# Side-chain swaps in a minibinder for iron superoxide dismutase

The target is chloroplastic superoxide dismutase [Fe] 1 from Viridiplantae.

Target sequence: MAASSAVTANYVLKPPPFALDALEPHMSKQTLEFHWGKHHRAYVDNLKKQVLGTELEGKPLEHIIHSTYNNGDLLPAFNNAAQAWNHEFFWESMKPGGGGKPSGELLALLERDFTSYEKFYEEFNAAAATQFGAGWAWLAYSNEKLKVVKTPNAVNPLVLGSFPLLTIDVWEHAYYLDFQNRRPDYIKTFMTNLVSWEAVSARLEAAKAASA

Starting binder sequence: MSLRARWRRARRIRIALFDRMMHYFRKGDGLTEEEARMYKLVEELYEIYSPILEELEAEAAASGDDSDDEDEEEQ

Co-folded model of the target and the binder:
Amino acid sequence: MAASSAVTANYVLKPPPFALDALEPHMSKQTLEFHWGKHHRAYVDNLKKQVLGTELEGKPLEHIIHSTYNNGDLLPAFNNAAQAWNHEFFWESMKPGGGGKPSGELLALLERDFTSYEKFYEEFNAAAATQFGAGWAWLAYSNEKLKVVKTPNAVNPLVLGSFPLLTIDVWEHAYYLDFQNRRPDYIKTFMTNLVSWEAVSARLEAAKAASA
Amino acid sequence: MSLRARWRRARRIRIALFDRMMHYFRKGDGLTEEEARMYKLVEELYEIYSPILEELEAEAAASGDDSDDEDEEEQ
């Protein structure tokens, strides 16, 4: 039995739900090999080391995230736990041949809460483009409303009382190889070619069920 | 030095370190022993700059000094 049997599924480097070259030409294989294969892996491996022998060992990632947020005065395991969670969520936010406009109830709620899909698109892109430095932009659900938020570094909507539905990683390592300093072009490519609206819709259904 | 200037300098350094890391990463199994040592050093420096940038970015957000980054367009 491998030593990894003492670690829950929350501490395993889960592969993306697509082959590492499946997002070409929009996100390069090389970006995935580095971003998933080195950065995401490091967060998972470092978290394992940090929690070994502590009260946090064996706790789910979301428990660790909430336990270490400390009202924004972050405790040591927060960054690795949140980044491990964020990256898994990010990979699962995308698919080959993604992008475009959602449909069904998700579209109806976007139109309700943002006036139109186009206004949502503008607001999401602005959040991602204007996140100061490294961080993330999100579509999130709370109090029966959709909203766009941006967060610095490792922070995510779980610690802000919201259910995340979609994220884009705007750390330089996510886009610099393919886009250099052109973050707006990366964001446009993500929204038009990569987003899995099916994943977002499934997350919306789960968020509605959990908040009912 | 101003908060924005300190942030800009640290960010430029981290990007340069990232570029160097990608140079070594792309070579893969072709690294000499000297290149492998440099790759590890560059990775360590990159990790040092991450908390530096985190602190500067948090300070900018708290003070409201996190307006649009004019200097990013120069690159």

Every structure and outcome here is predicted, and none comes from measurement.

## The first helix and target Q30, F34 and E172

What happens when R14->E and F18->Y are made together in the binder's first helix?

Prediction: The design ranks far lower than the start, and both swaps are dropped. Originally, binder R14 forms a salt bridge with target E172, while binder F18 rests against target F34 and H173. The variant cannot be placed reliably on the target. Repulsion between the two glutamates is plausible, but the tyrosine may also contribute.

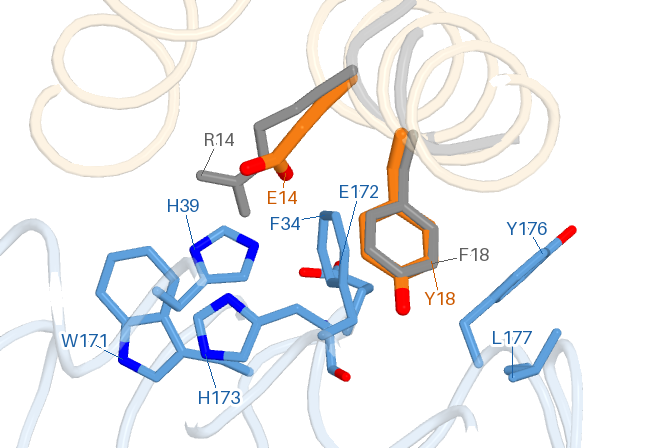
R14->E and F18->Y overlaid on the starting pose near target F34, E172 and H173, with old side chains gray, new ones orange and target residues blue. Throughout, dashed lines are the polar contacts of just the one model drawn; the discussion ignores those that don't recur across predictions.

What does F18->L do on its own?

Prediction: Predicted affinity is much higher, and this becomes the best design so far. Leucine keeps the contacts with target F34 and H173 and adds E172, suggesting that it fits this spot better than a rigid aromatic ring. Elsewhere, binder R14 gains contact with target W171, binder E57 moves its hydrogen bond from target A134 to N153, and binder Y39 loses one to target K38.

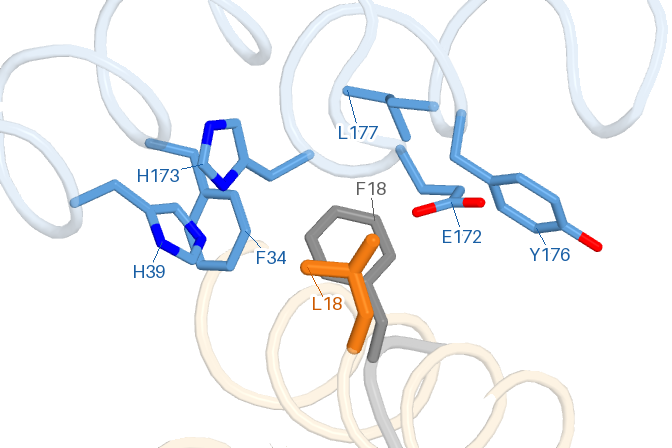
F18->L beside target F34, H39, E172 and H173.

How does the design respond to R26->L, paired with S67->W in a binder loop?

Prediction: Its rank is about the same, so neither swap is kept. Leucine replaces arginine's hydrogen bond to target Q30 with simple packing. Tryptophan reaches target F132, whereas serine had no lasting partner. The hydrogen bond from binder E57 to target N153 disappears.

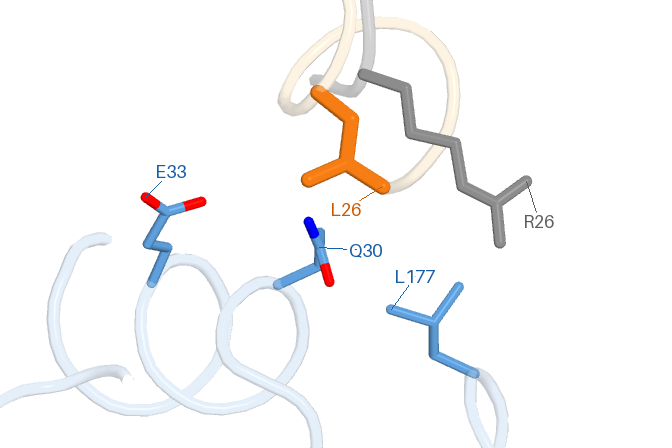
R26->L near target Q30, E33 and L177.

What follows from F25->H, also in the first helix?

Prediction: The modelled interaction gets weaker, and phenylalanine stays. Binder F25 lies against target E33 and F34, but histidine reaches only F34. Its smaller, more polar ring probably covers this stretch of target helix less well.

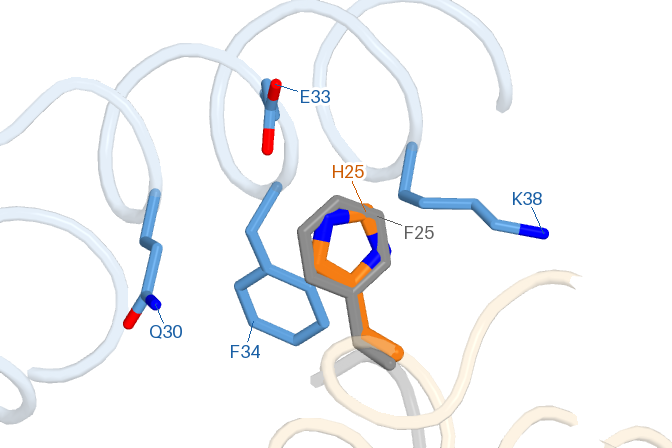
F25->H facing target E33, F34 and K38.

And R26->L without the loop swap?

Prediction: Predicted affinity is essentially unchanged, and arginine remains. Again the hydrogen bond to target Q30 gives way to packing, and binder E57 loses its bond to target N153. Neither bond seems essential here, and the earlier tryptophan at binder position 67 apparently added little.

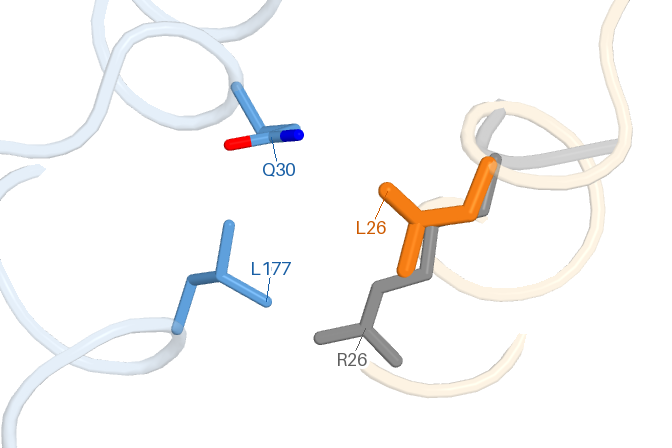
R26->L with target Q30 and L177.

What if L18->I is combined with E54->Y in the binder's second helix?

Prediction: This design ranks far below the best design so far and is set aside. Beforehand, binder L18 touches target F34, E172 and H173, while binder E54 hydrogen-bonds to target N79 and lies against N153. No dependable bound arrangement emerges afterwards. Isoleucine's branching near the backbone could spoil the fit, as could tyrosine's bulk, and their effects cannot be separated.

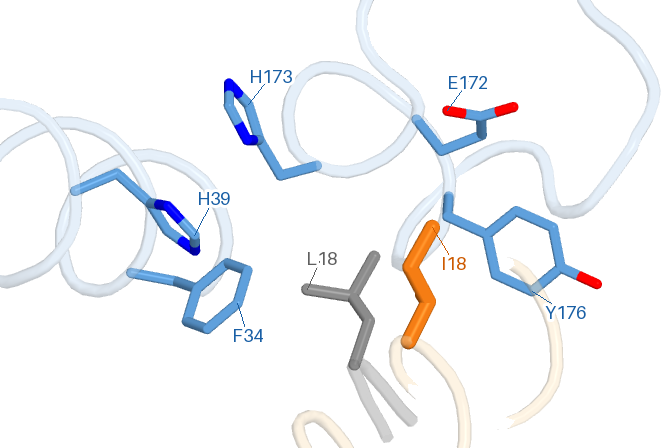
L18->I among target F34, H39, E172 and H173.

How do I15->L and L18->M fare, one helical turn apart?

Prediction: Together they lower predicted affinity, so neither carries forward. Binder position 15 still meets target E172 and Y176. Methionine keeps target F34 and H173 but trades E172 for Y176. Binder E43 gains packing with target K38, while binder R14 loses its salt bridge to target E172. That loss may explain the cost of two otherwise conservative swaps.

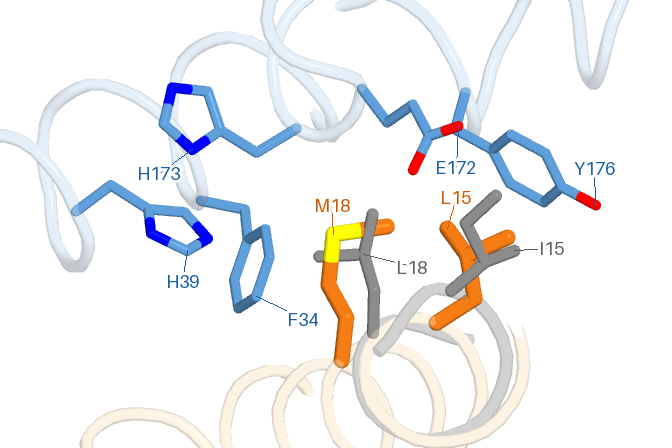
I15->L and L18->M near target F34, E172, H173 and Y176.

## Around target K38 and W171

What comes of M21->E in the first helix together with S50->N in the second?

Prediction: The modelled interaction gets stronger, and both swaps join the best design so far. Glutamate preserves methionine's contact with target F34 and adds a salt bridge to target K38. Asparagine settles against target W171, which serine only grazed. Charge pairing and fuller packing could each help, but neither swap is tested alone.

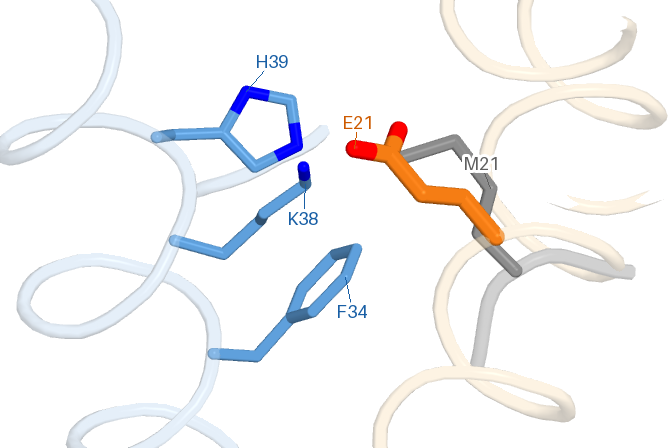
M21->E beside target F34, K38 and H39.

On this background, what does R26->V do?

Prediction: It ranks lower and is discarded. Valine touches target Q30 without arginine's hydrogen bond, and binder N50 loses its packing against target W171. Leucine gave up the same bond at no clear cost, so valine's shorter reach or poorer helix-forming tendency is a likelier cause, although the backgrounds differ.

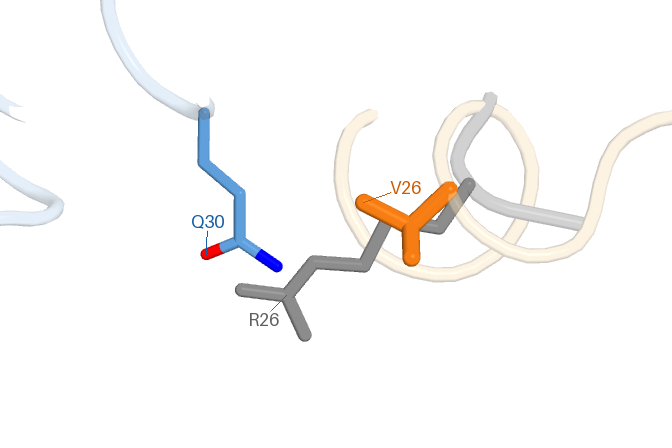
R26->V next to target Q30.

Where does F25->S leave the design?

Prediction: Predicted affinity is lower, so F25 is retained. The ring now spans target E33, F34, G37 and K38, whereas serine just brushes F34 and K38. Binder Y39 gains a hydrogen bond to target K38, but binder E21 loses its salt bridge and binder E43 its packing there. The ring may help position this lysine for its other partners.

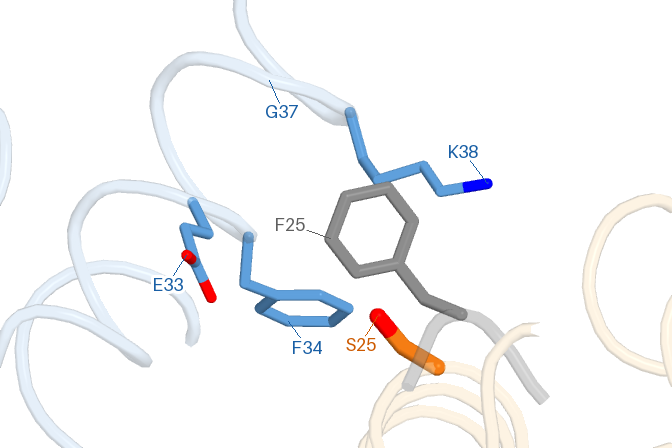
F25->S opposite target E33, F34, G37 and K38.

What is the effect of E21->D with E43->R in the second helix?

Prediction: The pair ranks far lower and is not adopted. Both binder glutamates had formed salt bridges with target K38, and the variant's placement is too uncertain to read. Shortening one acid and making the other positive plausibly dismantles the charge pairing around that lysine.

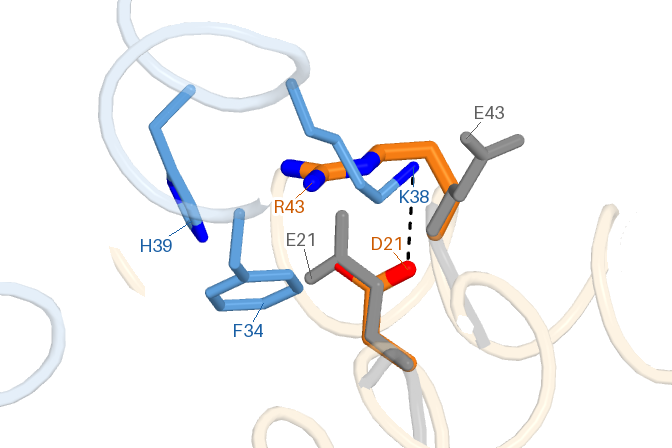
E21->D and E43->R around target F34, K38 and H39.

## The target's F132 loop and F34 helix

Farther along the second helix, how does E57->I fare?

Prediction: The modelled interaction gets much weaker, and glutamate stays. Binder E57 touches target F132 and hydrogen-bonds to N153, while isoleucine lies against target G133, A134, P152 and N153. Binder R14 and N50 both lose their packing with target W171, which binder E54 takes up. New hydrogen bonds also appear elsewhere, but the rearranged interface seems a poor substitute for the original.

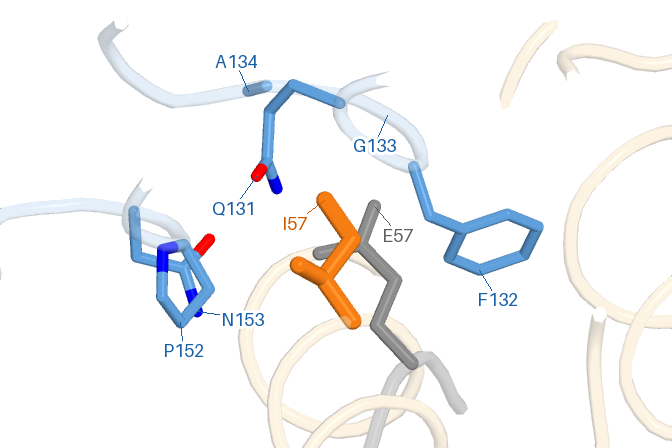
E57->I near target F132, G133, A134, P152 and N153.

Back in the first helix, what about F25->V?

Prediction: This design ranks lower and is dropped. Valine keeps target F34 and K38 but misses E33 and G37. As with serine, target K38 gains a hydrogen bond from binder Y39 while losing the salt bridge with binder E21 and packing with binder E43. Being hydrophobic appears insufficient without the ring's breadth.

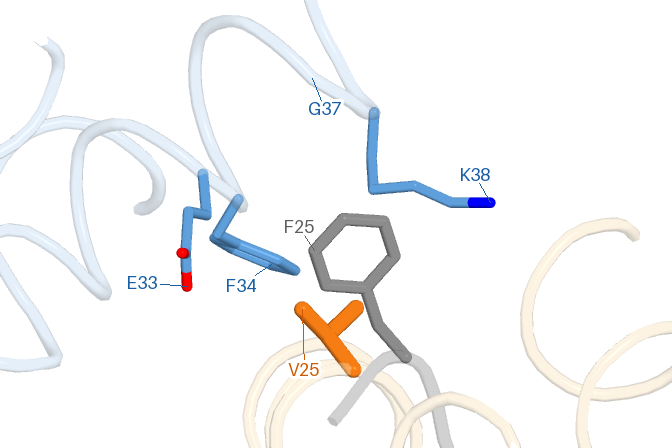
F25->V alongside target E33, F34, G37 and K38.

What happens when F25->R accompanies D68->I in the binder's third helix?

Prediction: Predicted affinity falls, and both swaps are left behind. Arginine retains only target F34 among the ring's partners. Isoleucine, unlike the largely unengaged aspartate, touches target F132 and forms a backbone-to-backbone hydrogen bond with T130. Binder Y39 and N50 lose packing with target K38 and W171, respectively. Losing phenylalanine is the likely cost, given the other swaps there, but isoleucine's own effect is unknown.

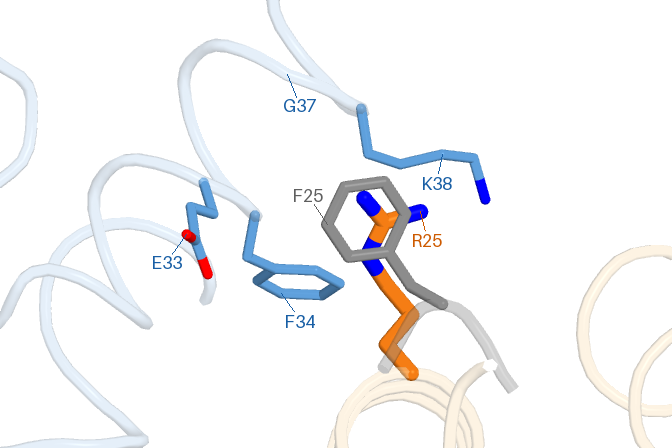
F25->R with target E33, F34, G37 and K38.

## The first helix and target Y176 and F132

How does D19->L affect the design?

Prediction: It ranks higher and becomes the best design so far. Aspartate had no consistent target partner, whereas leucine rests against target Y176, whose aromatic ring probably suits a nonpolar neighbor. Hydrogen bonds also appear between binder E21 and target H39 and, through backbone, between binder E74 and target N181.

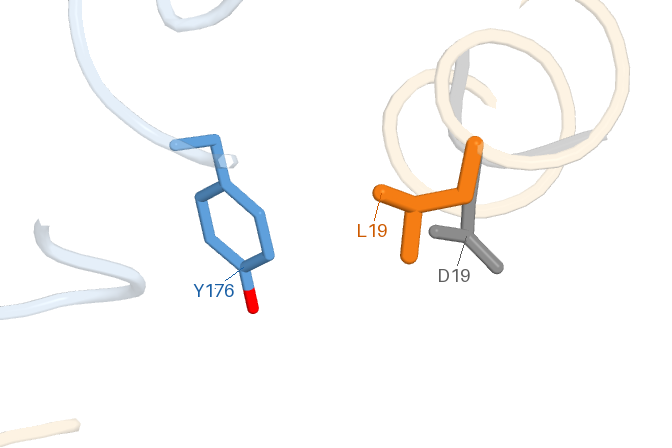
D19->L beside target Y176.

What does W7->R do near the beginning of that helix?

Prediction: The modelled interaction weakens, so tryptophan is kept. Either side chain touches target F132, but arginine probably matches that ring less well than tryptophan's broad aromatic face. Binder E54 gains a hydrogen bond to target N79, while binder R4, L18 and F25 lose contact with target F132, H39 and G37, respectively.

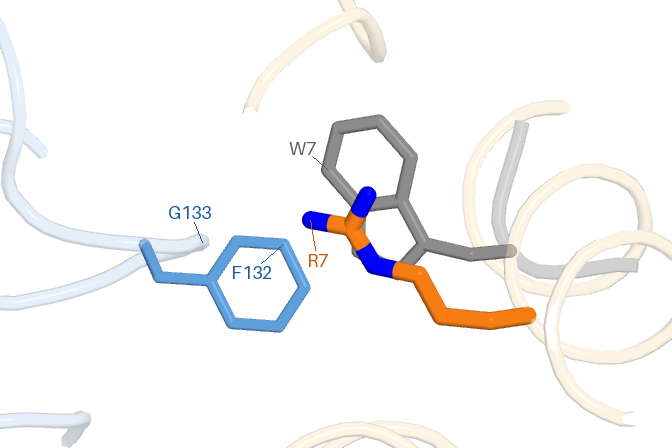
W7->R near target F132 and G133.

## The whole interface

The best design overall carries F18->L, D19->L, M21->E and S50->N. It ranks far higher than the start, and its interface is predicted with confidence.

Final binder sequence: MSLRARWRRARRIRIALLLREMHYFRKGDGLTEEEARMYKLVEELYEIYNPILEELEAEAAASGDDSDDEDEEEQ

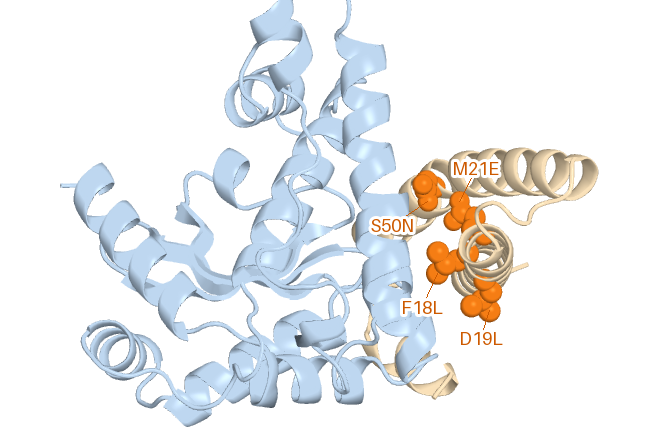
The final complex, with the target pale blue, the binder pale orange and side chains that differ from the start as orange spheres.

The predictions favor a largely hydrophobic face on the binder's first helix. Leucine at position 18 fits among target F34, H39, E172 and H173, and phenylalanine at 25 covers target E33, F34, G37 and K38. Binder I15 and L19 meet target Y176, binder M22 meets target F34 and L177, and binder W7 offers an aromatic surface to target F132.

Around that face, they favor complementary polar groups. Binder R11 and R14 pair with target E172, and binder E43 with target K38. Binder E21, which bridges to target K38 when introduced, hydrogen-bonds to target H39 in the final model. It is favored jointly with binder N50, which lies against target W171. Beside target F132, binder position 57 strongly prefers glutamate to isoleucine.

The predictions argue against small or polar replacements for binder F25, arginine at 7, and valine at 26, where leucine is tolerated. Charge reversals facing target E172 or K38 also look worth avoiding, although each is seen only alongside another swap.